Engineer: An arginine marks the active site of acylphosphatase, where it helps hold the substrate's phosphate. Our target comes from Lactobacillales, and its sequence is: MKAVKIIVKGLVQGVGFRYTTKMLADELKIKGKVVNMPDGSVYIEAQSTDEASLEQFIAGVESSPSPAGRVDEMEVSEMKPKEYSRFSVIYR

The starting design is an 81-residue minibinder: SDEEFIDGLEMLIDFYGGPENELAKKPAEKFLKLIDESPAADIFTKEEKEFLKKAARKVIENKPLTEKEINKLIDFLERLQ

Modelled complex:
Amino acid sequence: MKAVKIIVKGLVQGVGFRYTTKMLADELKIKGKVVNMPDGSVYIEAQSTDEASLEQFIAGVESSPSPAGRVDEMEVSEMKPKEYSRFSVIYR
Amino acid sequence: SDEEFIDGLEMLIDFYGGPENELAKKPAEKFLKLIDESPAADIFTKEEKEFLKKAARKVIENKPLTEKEINKLIDFLERLQ
């Protein structure tokens, strides 16, 4: 199983970015979470046993899953897999 | 359905401001109807339903929601779960 942290900056809050990120994750069977950060960025943890699906997820996030959004910067780093049973939007 | 109402509320929480977005407009218009039609909305008072309608209209009109309005929408979502 491979897991990554993703930090995205741009027009990514208030434009359906978390909602559409979850839709993409569910389609690709990615587990993890997405949350808005106070600095205006979006933080994502994503993991999969299928490395190709995880790469497709990363590419979809970079292109913005929301047509109303725009990703200006994206940082991806490896992380230790966690005990995620689903992909969740975190509102608080 | 209850699922459709909850999906609409989640969408409002995530589309609270910014440029015109066809992705949000139709779901917000559908949500506006569901406030009066969905059994899931029966837990809300008239005043709470008017708040939900106002929030949906602001999203349709590309007007930003305030942080206070967003927090109240999240509170409503939590009451449904």
């Amino acid at each position: 199983m491979k897991a990554v942290k993703i930090i995205v900056k741009g027009l990514v809050q208030g434009v359906g970015f978390r909602y559409t990120t979850k839709m993409l994750a569910d389609e690709l069977k990615i587990k993890g979470k997405v949350v808005n950060m106070p600095d205006g960025s979006v933080y994502i943890e994503a993991q999969s046993t299928d490395e190709a699906s995880l790469e497709q997820f990363i590419a979809g996030v970079e292109s913005s899953p929301s047509p109303a959004g725009r990703v200006d910067e994206m940082e991806v780093s490896e992380m230790k897999p966690k005990e995620y049973s689903r992909f969740s939007v975190i509102y608080r | 359905s209850d699922e459709e109402f909850i999906d609409g509320l989640e969408m409002l929480i995530d589309f609270y401001g910014g440029p015109e977005n066809e992705l949000a407009k139709k779901p917000a218009e559908k949500f506006l109807k569901l406030i009066d039609e969905s059994p899931a909305a029966d837990i809300f008072t008239k005043e709470e339903k008017e708040f939900l309608k106002k929030a949906a209209r602001k999203v349709i009109e590309n007007k930003p929601l305030t942080e206070k309005e967003i927090n109240k929408l999240i509170d409503f979502l939590e009451r449904l779960q």

Analyst: Every structure and every effect on binding here comes from computation rather than experiment. The starting design has no reliable modelled position on the target. Each step is compared with the best design so far, the parent sequence.

Engineer: What is the expected outcome of L to F at position 23 with N to D at position 71?

Analyst: Binding is likely improved, and both mutations are carried forward. The binder now settles into a defined position. Its F23, in helix 2, rests against target T20 and P67, while its D71, in helix 5, makes a backbone hydrogen bond to target R92. Either mutation, or both, could be responsible.

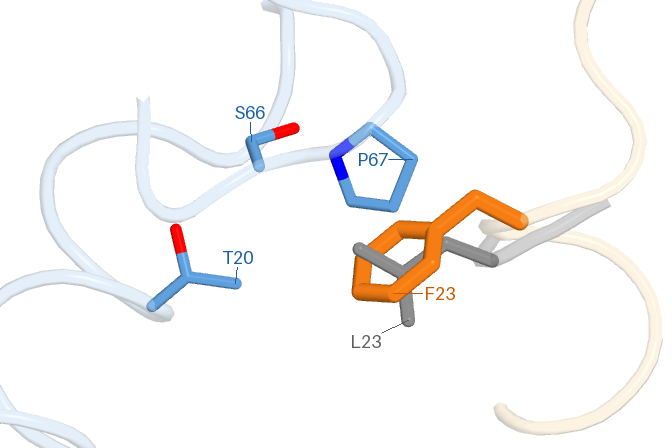
L to F at position 23 beside target T20, S66 and P67, with the old side chain gray, the new one orange and target residues blue. Throughout, dashed lines are the polar contacts of just the one model drawn; the text follows the consensus of the predictions, so the two can differ.

Engineer: Were the binder to carry E to L at position 10 and Y to Q at position 16, how would it fare?

Analyst: Likely on par with the parent sequence, which stays. Binder L10 keeps the glutamate's contact with target Y91 and adds K22 and V89. Binder Q16 still holds target G14 but loses the tyrosine's hydrogen bond to N36. Binder D7 gains a salt bridge to target K22, yet nears the like-charged D26. Gains and losses may cancel.

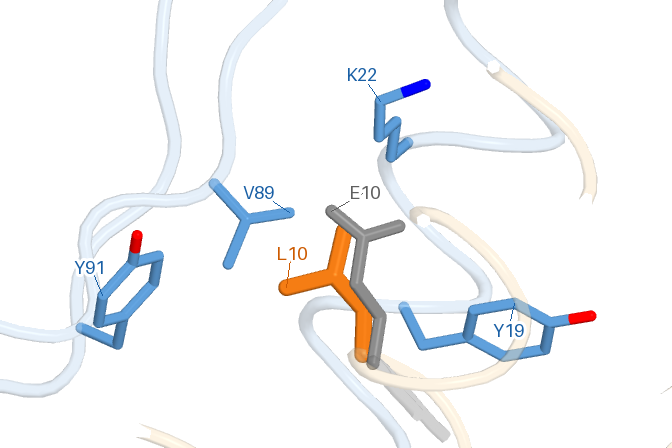
E to L at position 10, with target Y19, K22, V89 and Y91.

Engineer: Following I to E at position 74, how does the binder compare?

Analyst: It is predicted to bind far worse, so isoleucine stays. Binder I74 lies against target Y91 and R92, whereas the variant cannot be placed reliably. This spot probably needs a nonpolar surface and makes burying a charge costly.

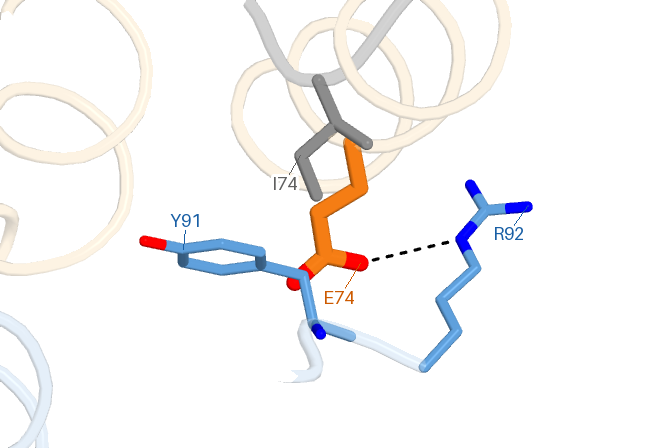
I to E at position 74, with target Y91 and R92.

Engineer: What should we expect from E to Q at position 10 with F to K at position 23?

Analyst: Binding is likely much impaired, and neither is kept. In the parent sequence, E10 touches target Y91 and F23 covers target T20 and P67, but the variant has no dependable docking position. Trading the ring for a charge is a plausible cause, though this step does not isolate it.

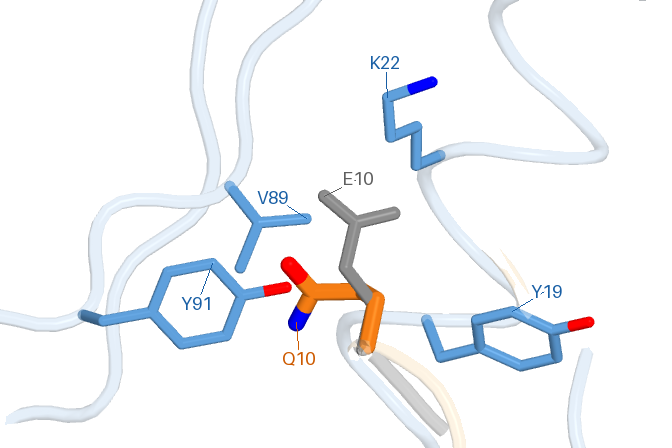
E to Q at position 10, overlaid on the earlier pose, with target Y19, K22, V89 and Y91.

Engineer: How would the binder fare with M to F at position 11?

Analyst: Likely far better, and this becomes the parent sequence. Both side chains meet target Y19 from helix 1, but phenylalanine may fit it more snugly than flexible methionine. Binder D7 also gains packing and a hydrogen bond with that tyrosine, although binder E10 and F15 lose contact with target Y91 and G16, respectively.

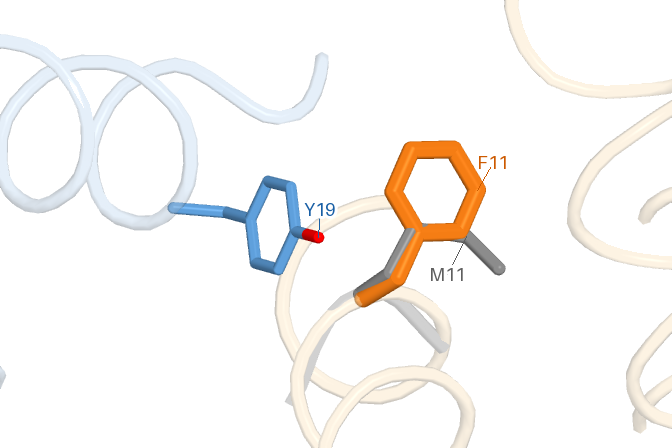
M to F at position 11, with target Y19.

Engineer: After N to S at position 21 and P to G at position 27, how does binding compare?

Analyst: It is predicted to be better, and both are kept. Binder position 21, in a loop, only grazes target A68 before and after, and position 27, in helix 2, has no lasting target contact either way. Binder F15 regains target G16, but the mutated residues' own contacts do not explain the gain.

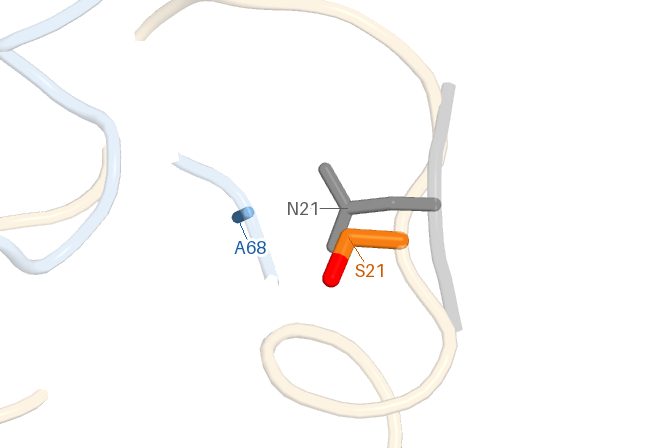
N to S at position 21, with target A68.

Engineer: Give me the expected outcome of G to R at position 17.

Analyst: Binding is likely much improved, and arginine joins the parent sequence. The loop glycine only brushes target G14. Binder R17 lies against target L11, G14 and V15 and forms a backbone-to-backbone hydrogen bond with G14. Binder Y16 gains target Q13, while binder P19 shifts from target L11 to V15 and A68. Better seating of the loop's backbone may matter more than the charge.

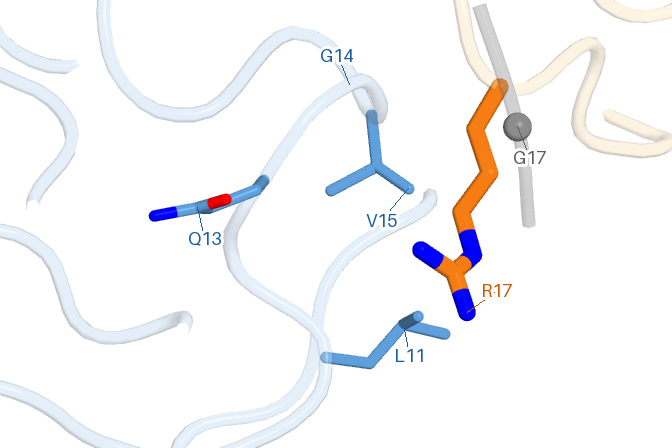
G to R at position 17, with target L11, Q13, G14 and V15.

Engineer: Were it to carry R to Y at position 17, how would it fare?

Analyst: Likely far worse, so arginine remains. The tyrosine touches target G14 but loses the backbone hydrogen bond and the contacts with target L11 and V15. Binder Y16 also leaves target Q13. The rigid ring may keep the loop from lying close.

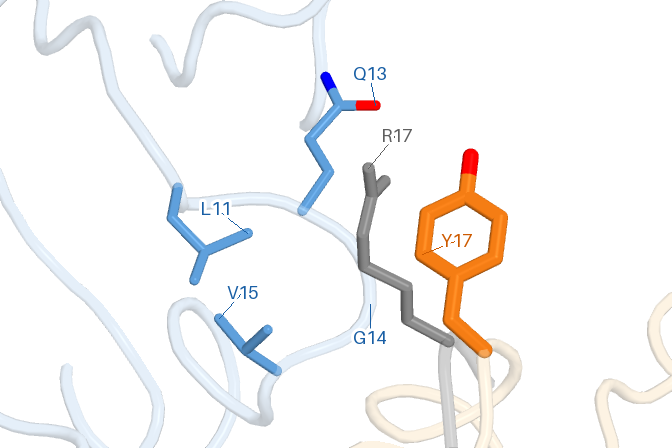
R to Y at position 17, with target L11, Q13, G14 and V15.

Engineer: Following F to W at position 11 and Y to H at position 16, how does it compare?

Analyst: Predicted binding is far worse, and both are dropped. Binder W11 still meets target Y19. Binder H16 keeps its backbone bond to target G14 but loses Q13 and the hydrogen bond to N36. Tryptophan may be too bulky or histidine too short, and the two effects cannot be separated here.

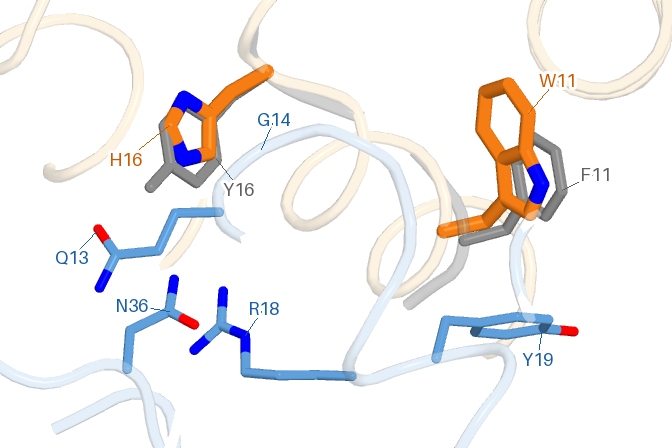
Y to H at position 16 and F to W at position 11, with target Q13, G14, Y19 and N36.

Engineer: What is expected from D to F at position 7 with F to A at position 15?

Analyst: Binding is likely greatly impaired, so the parent sequence stands. Binder F7 loses the aspartate's hydrogen bond to target Y19 and scarcely reaches it. Binder A15 only skims target V15 and G16, where the larger ring makes close contact, and neighbouring binder Y16 loses target Q13 and N36. Either mutation could loosen helix 1's hold.

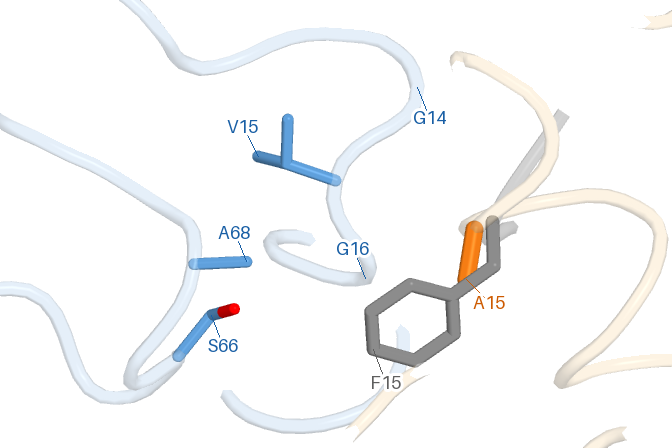
F to A at position 15, with target G14, V15 and G16.

Engineer: How would it fare with D to M at position 14 and F to Q at position 15?

Analyst: Likely far worse, and neither is kept. No trustworthy complex emerges. In the parent sequence, F15 covers target V15 and G16, while D14 forms a salt bridge with R18, the target's active-site arginine, and hydrogen bonds to the backbone of target F17, R18 and Y19. Its carboxylate plausibly mimics phosphate, which methionine cannot do, though both mutations may contribute.

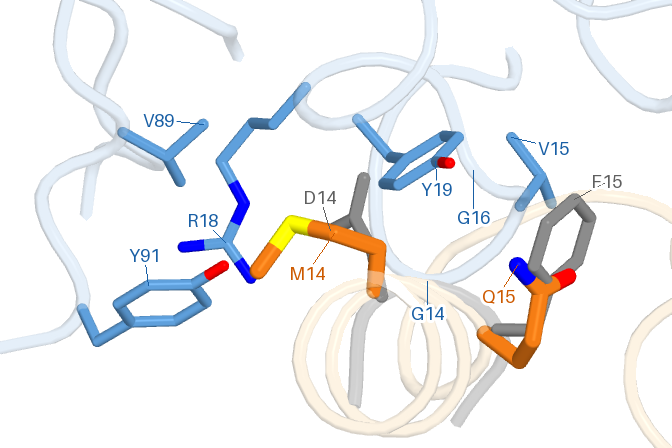
D to M at position 14 and F to Q at position 15, overlaid on the earlier pose, with target V15, G16, R18 and Y19.

Engineer: After P to K at position 19 and E to N at position 78, how does binding compare?

Analyst: It is computed to be far worse, so both are discarded. Binder P19 sits against target V15 and A68, and binder E78 forms a salt bridge with target R92, whereas the variant's placement is uncertain. Losing either the loop's stiffness or helix 5's charge pair might explain it.

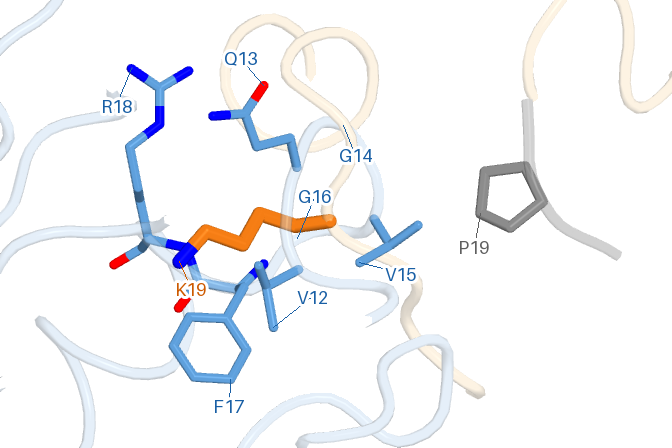
P to K at position 19, overlaid on the earlier pose, with target V12 through R18.

Engineer: Report the expected outcome of R to T at position 17.

Analyst: Likely comparable to the parent sequence, which keeps arginine. Threonine gives up target L11 and V15, but retains the packing and backbone bond with target G14 and adds another hydrogen bond to that backbone. This suggests that bonding to G14 matters more than a long, charged side chain.

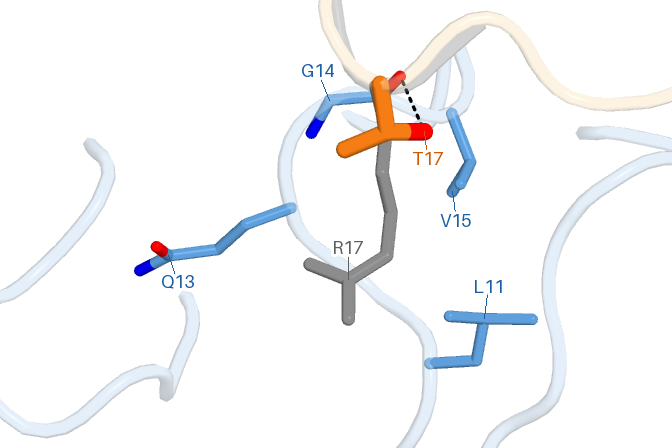
R to T at position 17, with target L11, Q13, G14 and V15.

Engineer: Were the binder to carry D to G at position 14, how would it fare?

Analyst: Likely far worse, so aspartate stays. Glycine has no side chain to offer target R18 or the surrounding backbone amides, and the binder loses its defined position. This mutation isolates the predicted importance of binder D14.

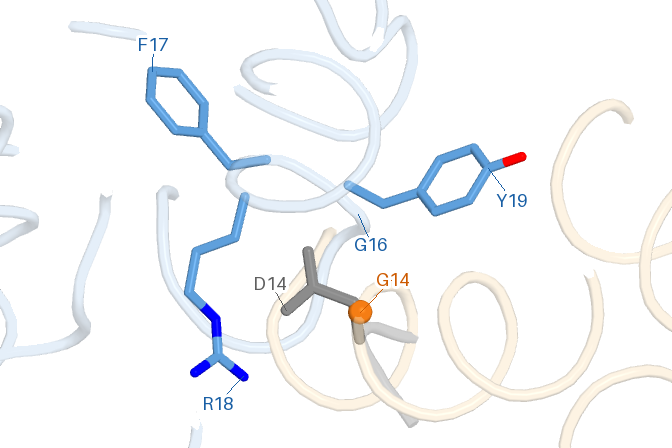
D to G at position 14, overlaid on the earlier pose, with target G16, F17, R18 and Y19.

Engineer: Following F to L at position 11 and R to T at position 17, how does it compare?

Analyst: It is predicted to bind comparably, leaving the parent sequence unchanged. Binder L11 still rests on target Y19, and binder T17 again bonds to target G14. Binder F23 trades target P67 for Y19 and M23. A well-fitting hydrophobic side chain at position 11 apparently need not be aromatic.

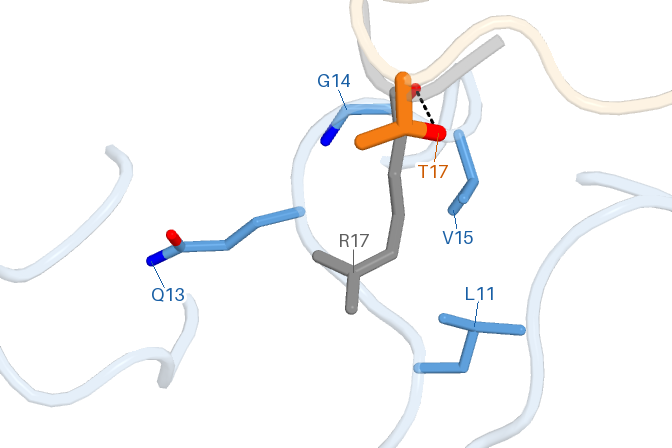
R to T at position 17, with target L11, Q13, G14 and V15.

Engineer: What is the expected outcome of D to Q at position 14?

Analyst: Binding is likely severely impaired, and aspartate remains. Glutamine can form hydrogen bonds, but it is longer and cannot replace the salt bridge to target R18, and the variant finds no reliable position. The pocket seems to require aspartate's charge, its size, or both.

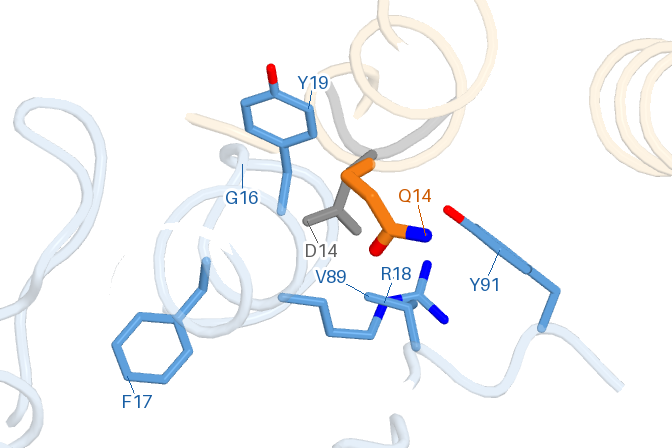
D to Q at position 14, overlaid on the earlier pose, with target G16, F17, R18 and Y19.

Engineer: How would the binder fare with D to A at position 71?

Analyst: Likely far worse, so it is not kept. Binder D71 makes a backbone hydrogen bond to target R92, and with alanine the whole placement becomes uncertain. That bond hardly explains so large an effect, though attraction between the acid and the arginine may contribute.

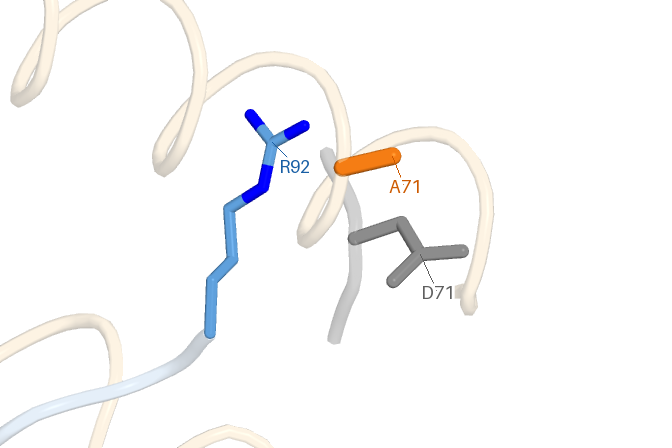
D to A at position 71, with target R92.

Engineer: After Y to S at position 16 and R to N at position 17, how does binding compare?

Analyst: It is predicted to be far worse, and neither is adopted. Both residues keep their backbone bonds to target G14, but serine loses the tyrosine's packing and its bond to target N36, and asparagine misses target L11 and V15. Binder P19 and F23 also lose target V15 and P67, respectively. Backbone bonds alone seem insufficient.

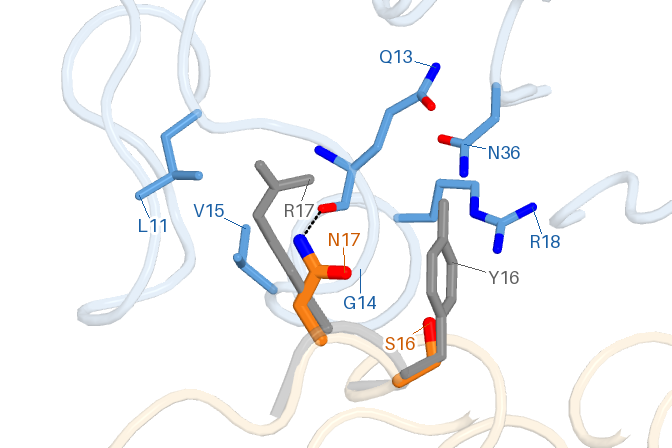
R to N at position 17 and Y to S at position 16, with target L11, Q13, G14, V15 and N36.

Engineer: Which design comes out best overall?

Analyst: The one carrying F11, R17, S21, F23, G27 and D71. Its interface is modelled with confidence, and it is predicted to bind far better than the start. Its sequence is: SDEEFIDGLEFLIDFYRGPESEFAKKGAEKFLKLIDESPAADIFTKEEKEFLKKAARKVIENKPLTEKEIDKLIDFLERLQ

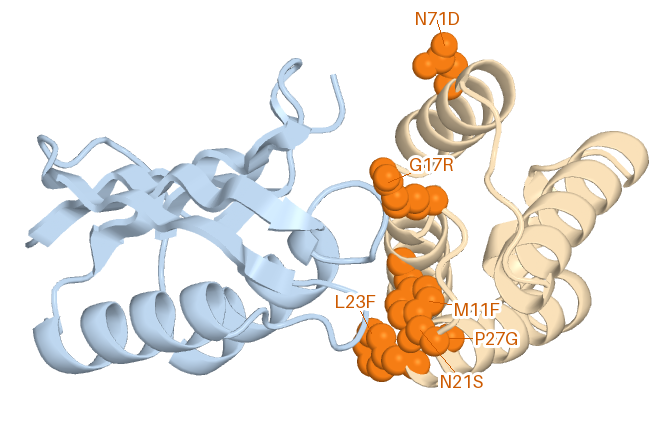
The whole final complex, with the target pale blue, the binder pale orange and side chains that differ from the start as orange spheres.

Engineer: What does this target want from a binder?

Analyst: The predictions favor aspartate at binder position 14, facing target R18 and the nearby backbone amides. Around it, they favor phenylalanine or leucine at 11 against target Y19, and arginine or threonine at 17, bonded through the backbone to target G14. Helix 5 does best with nonpolar I74 against target Y91 and R92, and acidic D71 beside that arginine.

They also favor keeping the binder's acidic D7 and E78, aromatic F15, Y16 and F23, rigid P19, and small S21 and G27, though that evidence comes from paired mutations, and one pair tolerates glutamine at 16. They argue against replacing the aspartate at 14, putting tyrosine at 17 or alanine at 71, and bringing a negative charge to 74.